Q: The target is a bacterial NADAR domain-containing protein.

Target sequence: MNNAKEEIKFYSELGYYGEFSNFANYPVRLNGQVWQTAEHYFQAQKFENKSYQDKIANALTPMKAAELGRSRKEKIKMNWDKKKDNVMYEVIKAKFMQHEELRSLLVGTNNAIIVEHTENDAYWGDGGNGKGKNKLGKILMKVREELK

Starting binder: EPLFTEEERRELRELRRRARGPKGPILKRLIAIALRDDVDEAYEAMEAIHPAFAGSGPDEPAERVLAILHRAFDRVRAGR

Computed backbone of the complex, before any changes:
Amino acid sequence: MNNAKEEIKFYSELGYYGEFSNFANYPVRLNGQVWQTAEHYFQAQKFENKSYQDKIANALTPMKAAELGRSRKEKIKMNWDKKKDNVMYEVIKAKFMQHEELRSLLVGTNNAIIVEHTENDAYWGDGGNGKGKNKLGKILMKVREELK
Amino acid sequence: EPLFTEEERRELRELRRRARGPKGPILKRLIAIALRDDVDEAYEAMEAIHPAFAGSGPDEPAERVLAILHRAFDRVRAGR
């Protein structure tokens, strides 16, 4: 008999397992300051210019932080494509370590496959069709094992 | 850069005009805020108002407004 592993498909911070979204309202202490959300941290780390990082950090919402993070006018850090997975891992681990309710929620998923389910992202998510790399889901599962 | 496509803007205006019932005024307010094209305002308004429309059917004006907003926000957050 086939036993399918439970699969947790999340995306919106307002929906099912929305706590897993970088947009969820869980402040994170990293690099000597408090970041309003994981999204603020991640988007700020893309850029070399400190003033622009501060602009992202002070964005009223994570959606504005994401919008600012799309800038083509600001200089992105050298080798960002090679750095971004570790930056995501750092902020996800900090987020789930620093909020006891999040740690419990994440550990409580046991062995479920965690998937960022969106047509709009095949690197961090599953690309909507399940063929994306699901790097965010993989990081969440890695952090889950580290926090057990 | 505009938050909505021209078609989406036209649909939002139509939905605002047709909003009815006890939740009509709050839906009209959400649409009016969204049409200002300020990402922070639109996102905050959706987040605050979203629970009031939980359980709306697929063709309900509220669900259609929320779908338009979600698509626009998905375009903003794409390609992290």

A: All structures and binding outcomes here come from prediction, not measurement.

Q: Give a predicted verdict on binder substitutions Y43F+F73L+D74S+R77N: tighter, looser, or same binding?

A: Much looser, with no reliable placement on the target. In the starting binder, helix 3's Y43 and helix 4's R77 engage target E13, D74 hydrogen-bonds to target Y11, and F73 rests against target M63. Removing a hydroxyl and two charges probably dismantles that polar network, though no single substitution can be blamed.

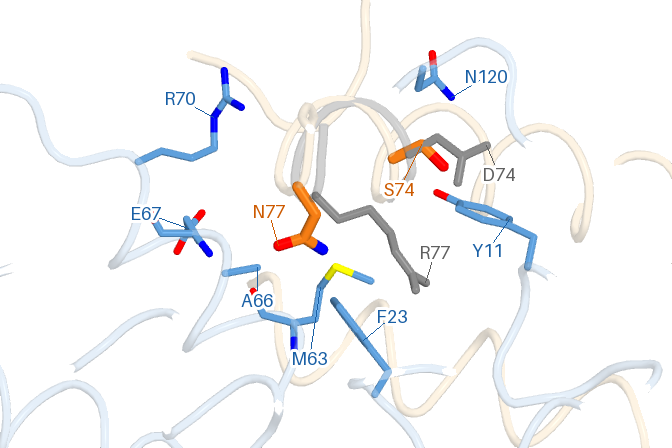
R77N and D74S overlaid on the earlier pose near target Y11, F23 and M63, with old side chains gray, new ones orange and target residues blue. In every panel, a dashed line is a polar contact in that particular model; the text goes by what most predictions agree on, which may be fewer bonds.

Q: Is D74E+R75K predicted to strengthen the binder's hold?

A: No, binding gets weaker. The longer E74 keeps the hydrogen bond to target Y11 and adds one to N120, while K75 gains a backbone hydrogen bond with target R70. These contacts don't explain the decline.

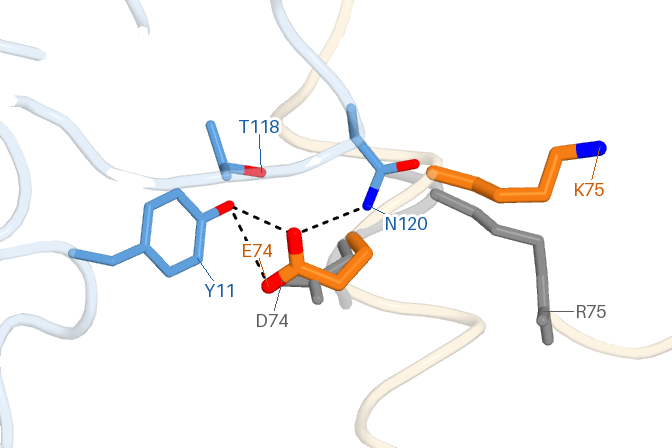
D74E and R75K near target Y11, T118 and N120.

Q: Does V39I+V76T lose or gain predicted affinity relative to the parent sequence, the best design so far?

A: It loses affinity. Both positions touch target M63 and E67; I39 on helix 3 adds K64, and T76 on helix 4 adds A66. Binder R77 slips off target M63. Threonine's hydroxyl may suit this methionine patch poorly, but the substitutions aren't separated.

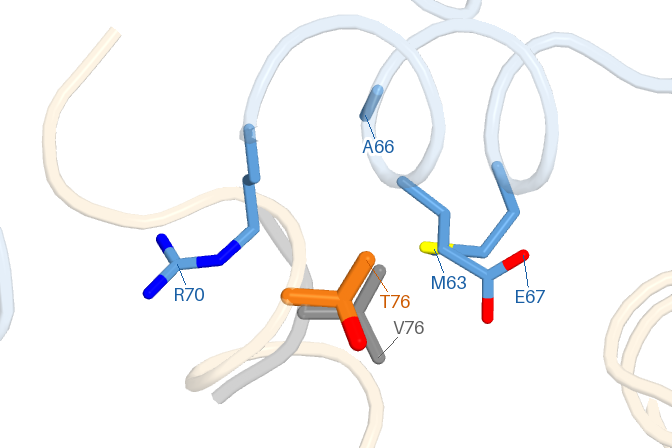
V76T beside target M63, A66, E67 and R70.

Q: How does modelled binding shift, if at all, with E44W+E47K?

A: It hardly shifts, so the parent sequence stays. On helix 3, E44 lies against target L60 and T61, whereas W44 finds no lasting contact. K47 touches target L14 just as glutamate does. Neither acid appears essential.

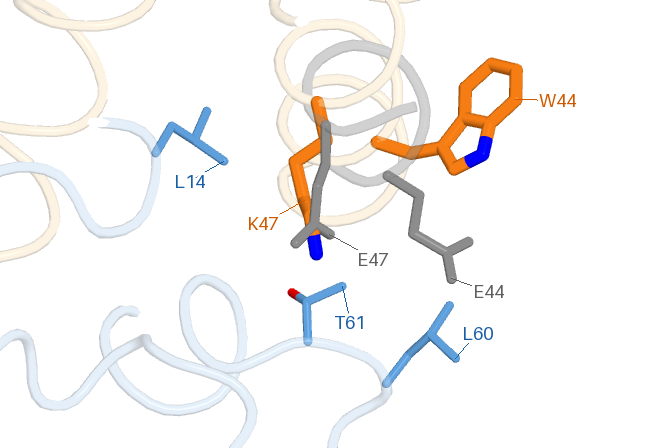
E44W and E47K with target L14, L60 and T61.

Q: Determine whether predicted binding rises after F73I+R75A.

A: No, it falls sharply, and the complex becomes uncertain. R75 only grazes target R70, while F73 contacts target M63. Aromatic rings pair well with methionine, so losing the ring is the likelier cause.

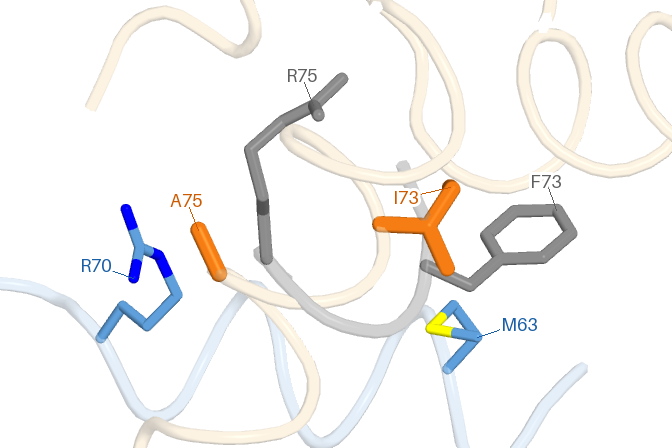
F73I and R75A near target M63 and R70.

Q: What is the computed verdict on I68V+H70R: tighter, looser, or the same?

A: About the same, and neither is kept. These helix 4 positions have no consistent contact with the target before or after, which fits the flat result.

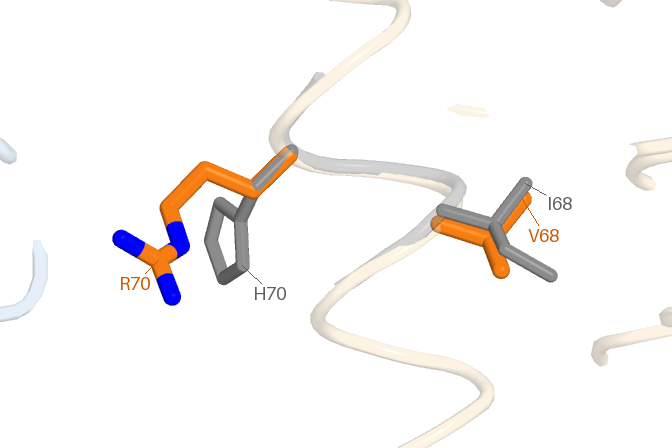
H70R and I68V, with no target residue near enough to draw.

Q: Should we expect D40L+E47I to strengthen binding?

A: No, it gets far weaker. D40, on helix 3, hydrogen-bonds to target T61, including its backbone, and touches L60 and K64. Leucine cannot make those bonds and meets M63 and K64 instead. I47 still touches target L14, but binder V39 loses target M63 and E67, and binder Y43 loses P62. Despite new contacts elsewhere, the helix seems to have lost a polar anchor.

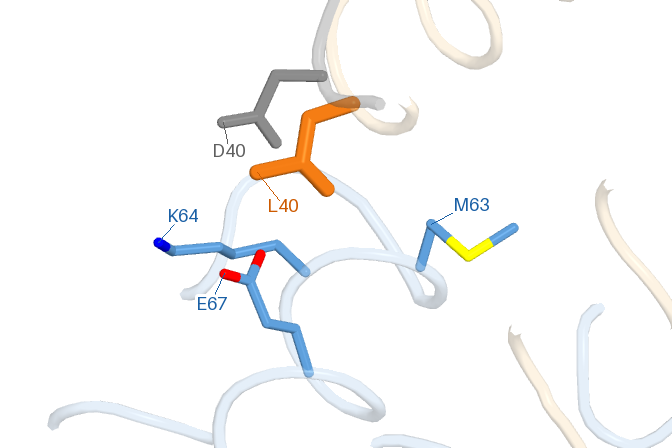
D40L near target M63, K64 and E67, with the old binder overlaid on the new pose.

Q: Does Y43F+M46A gain or lose predicted affinity against the parent sequence?

A: It loses affinity. F43 retains the ring's contacts with target F23, T61, P62 and M63, but without a hydroxyl it cannot hydrogen-bond to E13. A46, a turn along helix 3, gives up methionine's faint contact with target L14. The missing hydrogen bond is the more plausible cost.

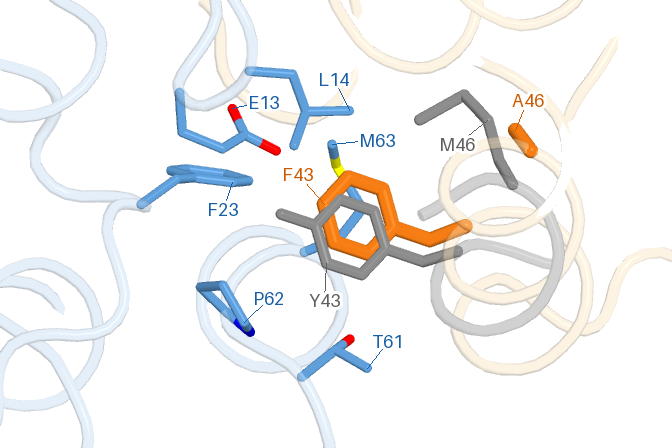
Y43F and M46A with target E13, L14, F23 and M63.

Q: Which way does computed binding move with D74S+R75E+R77Q+R80Y?

A: Steeply downward, leaving no trustworthy pose. This step removes R77's salt bridge to target E13, the terminal R80's bridge to target E116, and the D74 carboxylate that meets target Y11. Replacing three arginines also makes the binder's end more negative, which probably suits those target acids badly.

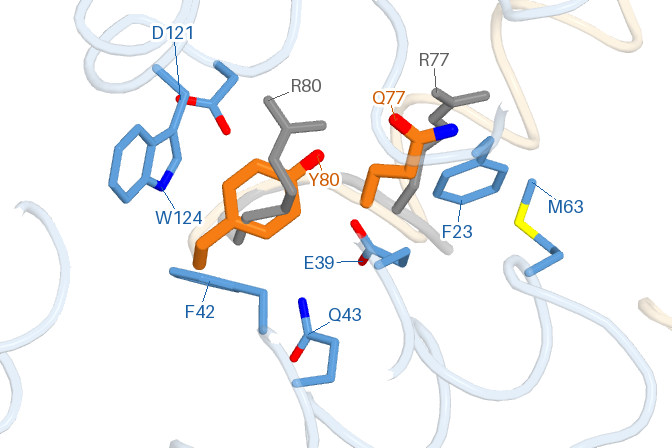
R80Y and R77Q near target F23, F42, D121 and W124.

Q: Does predicted binding rise after V39P+R77K?

A: No, it falls a long way. P39 keeps target E67 but loses M63. K77 preserves the salt bridge to target E13 and contact with F23 and M63, while dropping arginine's hydrogen bonds to Y11 and S21. Proline might disturb helix 3, but this step cannot apportion the damage.

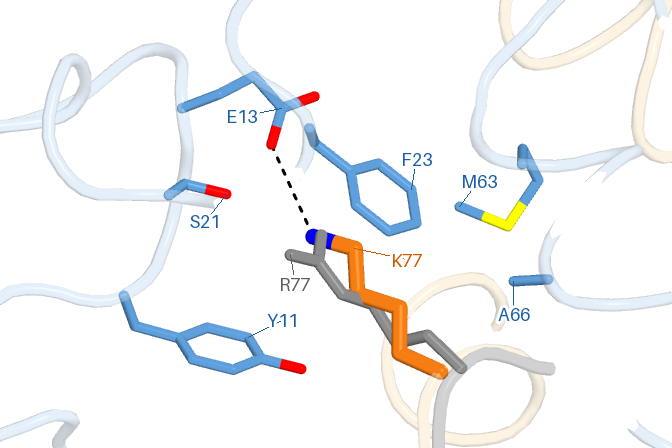
R77K among target Y11, E13, S21, F23 and M63.

Q: Give the modelled verdict on Y43N+E44R+M46L+R80P.

A: Much looser, with no dependable docking. Asparagine lacks the ring that Y43 sets among target F23, P62 and M63, and proline cannot reproduce R80's salt bridge to target E116. Either could matter, as could the changes facing target L60 and L14 at binder positions 44 and 46.

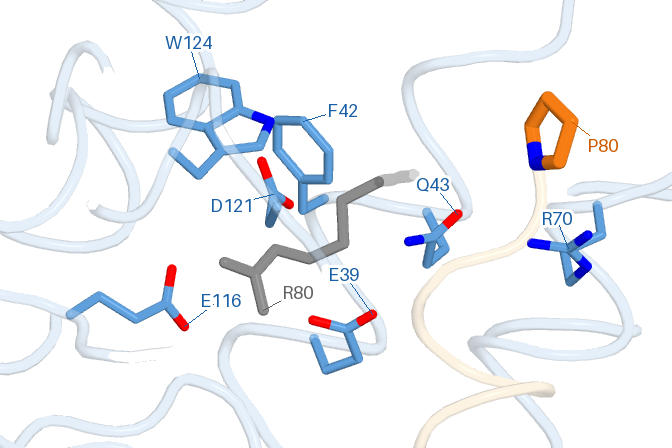
R80P overlaid on the earlier pose near target F42, E116, D121 and W124.

Q: Is V39I+H70R expected to strengthen the hold on the target?

A: Yes, it strengthens binding and becomes the parent sequence. The slightly larger I39 keeps target M63 and E67 and reaches K64. The binder's new R70 stays out of contact, while its R77 and R80 lose their packing against target M63 and W124, respectively. Isoleucine plausibly fills the site better, suggesting that V76T caused its earlier setback, although V39I never appears alone.

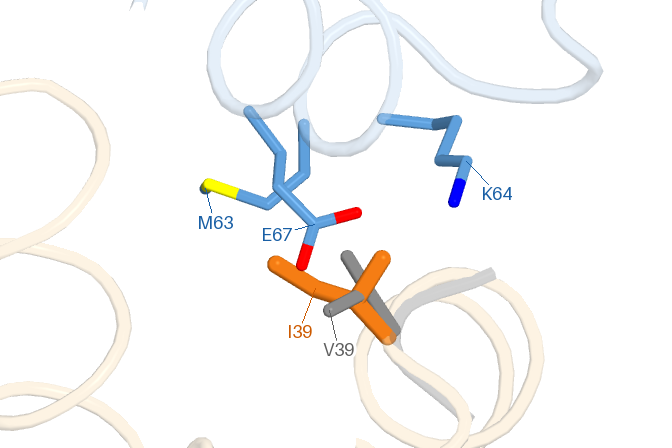
V39I against target M63, K64 and E67.

Q: Does I39L+E44V+V76A+R77K lose or gain computed affinity?

A: It loses a great deal. L39 touches only target M63, V44 only L60, and A76 abandons M63, A66 and E67, making just a backbone hydrogen bond with target R70. K77 keeps the bridge to target E13 but not the bonds to Y11 and S21. Binder D40 also loses its bond to the target T61 backbone. Thinner packing across both helices may explain the drop.

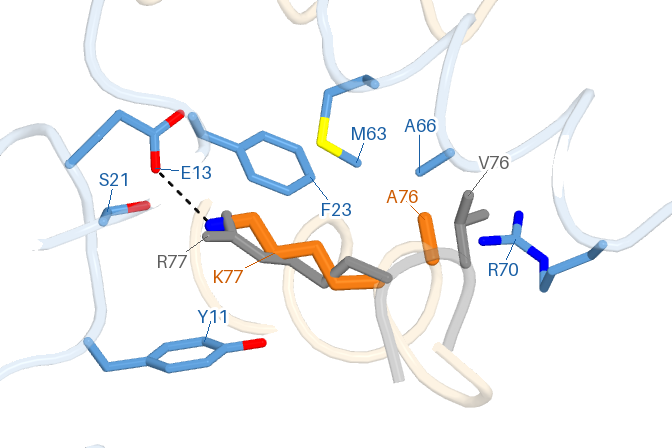
R77K and V76A near target E13, F23, M63 and R70.

Q: How does predicted binding shift with D40A+V76Y+R77V+G79N?

A: Far downward, and the binder's position is unresolved. A40 cannot replace aspartate's bonds to target T61, nor V77 the salt bridge to target E13. Tyrosine may also crowd valine's spot beside target M63 and A66. G79, in the tail, only brushes target N120 and D121.

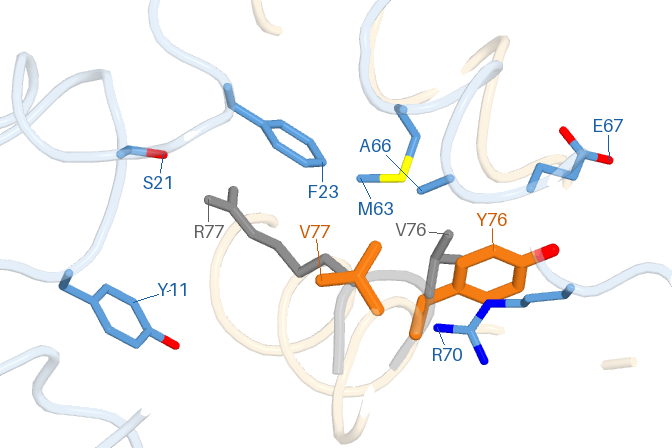
R77V and V76Y near target Y11, F23, M63 and A66.

Q: Determine whether modelled binding rises after R77Y+G79A.

A: No, it falls heavily, without a credible pose. Tyrosine offers a ring for target F23 but no positive charge for E13, the likely problem. Alanine could also restrict a tail that glycine keeps flexible.

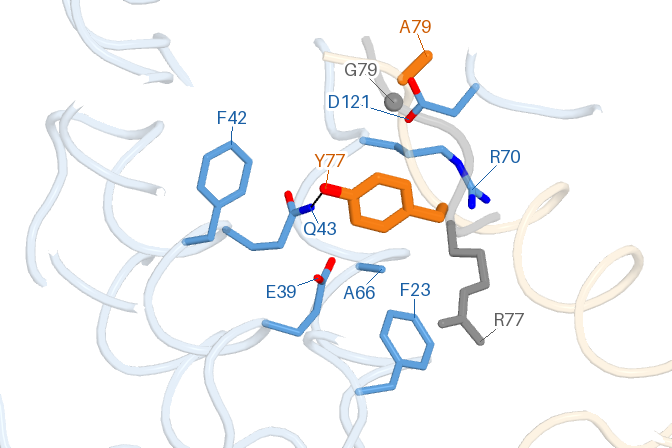
R77Y and G79A near target F23, F42, R70 and D121.

Q: Is D74E+R75A+V76N+A78V predicted to bind tighter, looser, or the same?

A: Much looser, with no settled arrangement. Polar N76 replaces a valine nestled against target M63 and A66, E74 lengthens the partner of target Y11, and positions 75 and 78 change beside target R70, which hydrogen-bonds to A78's backbone. The result fits a nonpolar preference at 76 without isolating it.

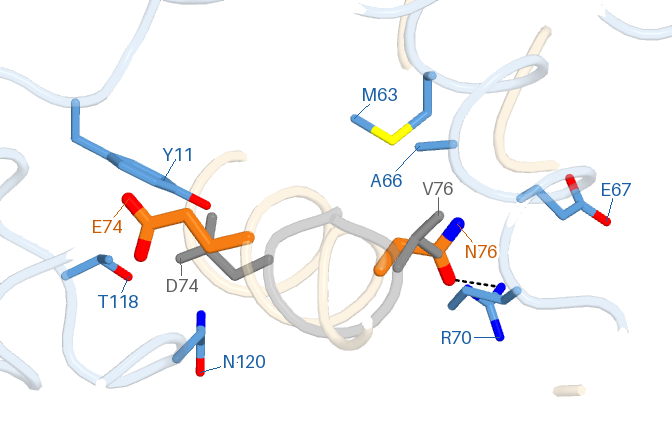
V76N and D74E near target Y11, M63, A66 and N120.

Q: Does R29E+E44L+E47Q+R77K strengthen the predicted hold?

A: Yes, binding strengthens, and this becomes the parent sequence. L44 offers target L60 and T61 a nonpolar side chain in place of an acid. Q47 keeps target L14 and adds a hydrogen bond to E13, which glutamate would tend to repel. K77 bridges to target E13 and touches F23 and M63, forgoing Y11 and S21. E29, on helix 2, remains out of contact.

The gain belongs to the set. Lysine evidently can serve at 77, so its earlier losses probably depend on the accompanying substitutions.

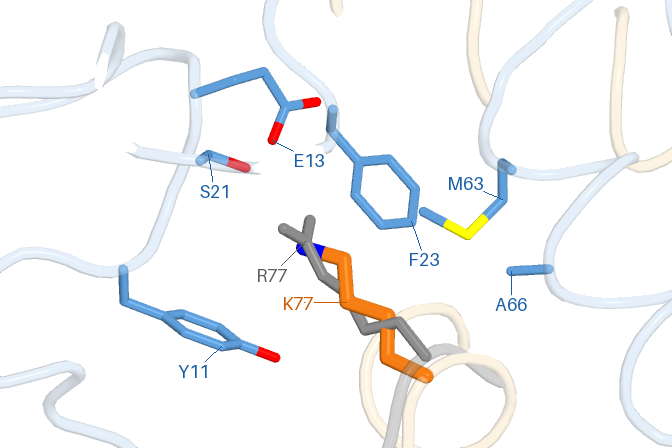
R77K with target Y11, E13, S21, F23 and M63.

Q: Does D40I+F73W gain or lose expected affinity relative to the parent sequence?

A: It loses heavily, and no convincing complex forms. Isoleucine cannot make D40's hydrogen bonds to target T61, and tryptophan may be too bulky for F73's place against target M63. Either could account for it.

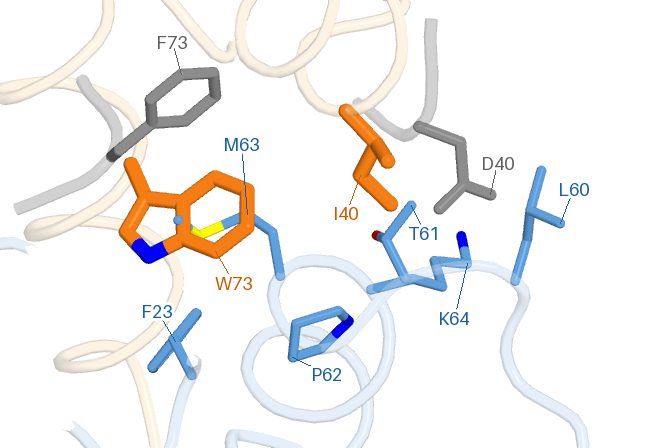
D40I and F73W overlaid on the earlier pose near target F23, T61, M63 and K64.

Q: Which design is best overall?

A: The one carrying R29E+V39I+E44L+E47Q+H70R+R77K, which has a confidently modelled interface and is predicted to bind better than the start.

Final binder: EPLFTEEERRELRELRRRARGPKGPILKELIAIALRDDIDEAYLAMQAIHPAFAGSGPDEPAERVLAILRRAFDRVKAGR

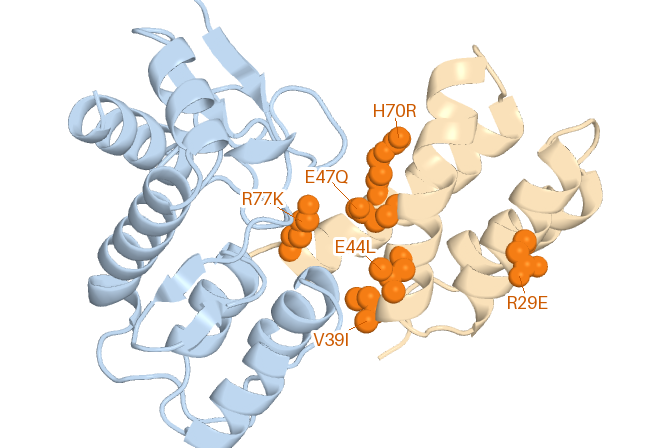
The final complex, with the target pale blue, the binder pale orange and side chains that differ from the start as orange spheres.

Q: What does this target want from a binder?

A: The predictions favor helices 3 and 4 enclosing target M63 with nonpolar side chains: isoleucine at binder position 39, phenylalanine at 73, valine at 76 and the ring of Y43. Beside that core, leucine at 44 covers target L60, though that contact seems dispensable, and binder Q47 and H50 meet target L14.

They also favor specific polar partners. Binder D40 holds target T61, D74 holds target Y11 and N120, and the backbone at 75, 76 and 78 meets target R70. Target E13 takes hydrogen bonds from Y43 and Q47 and a salt bridge from lysine or arginine at 77.

The modelled losses argue against a nonpolar residue at 40, an uncharged one at 77, removing Y43's hydroxyl, replacing F73 or D74, putting proline or leucine at 39, and making 76 polar, smaller or much larger. Every step combines substitutions, so each preference is an inference from the pattern across variants.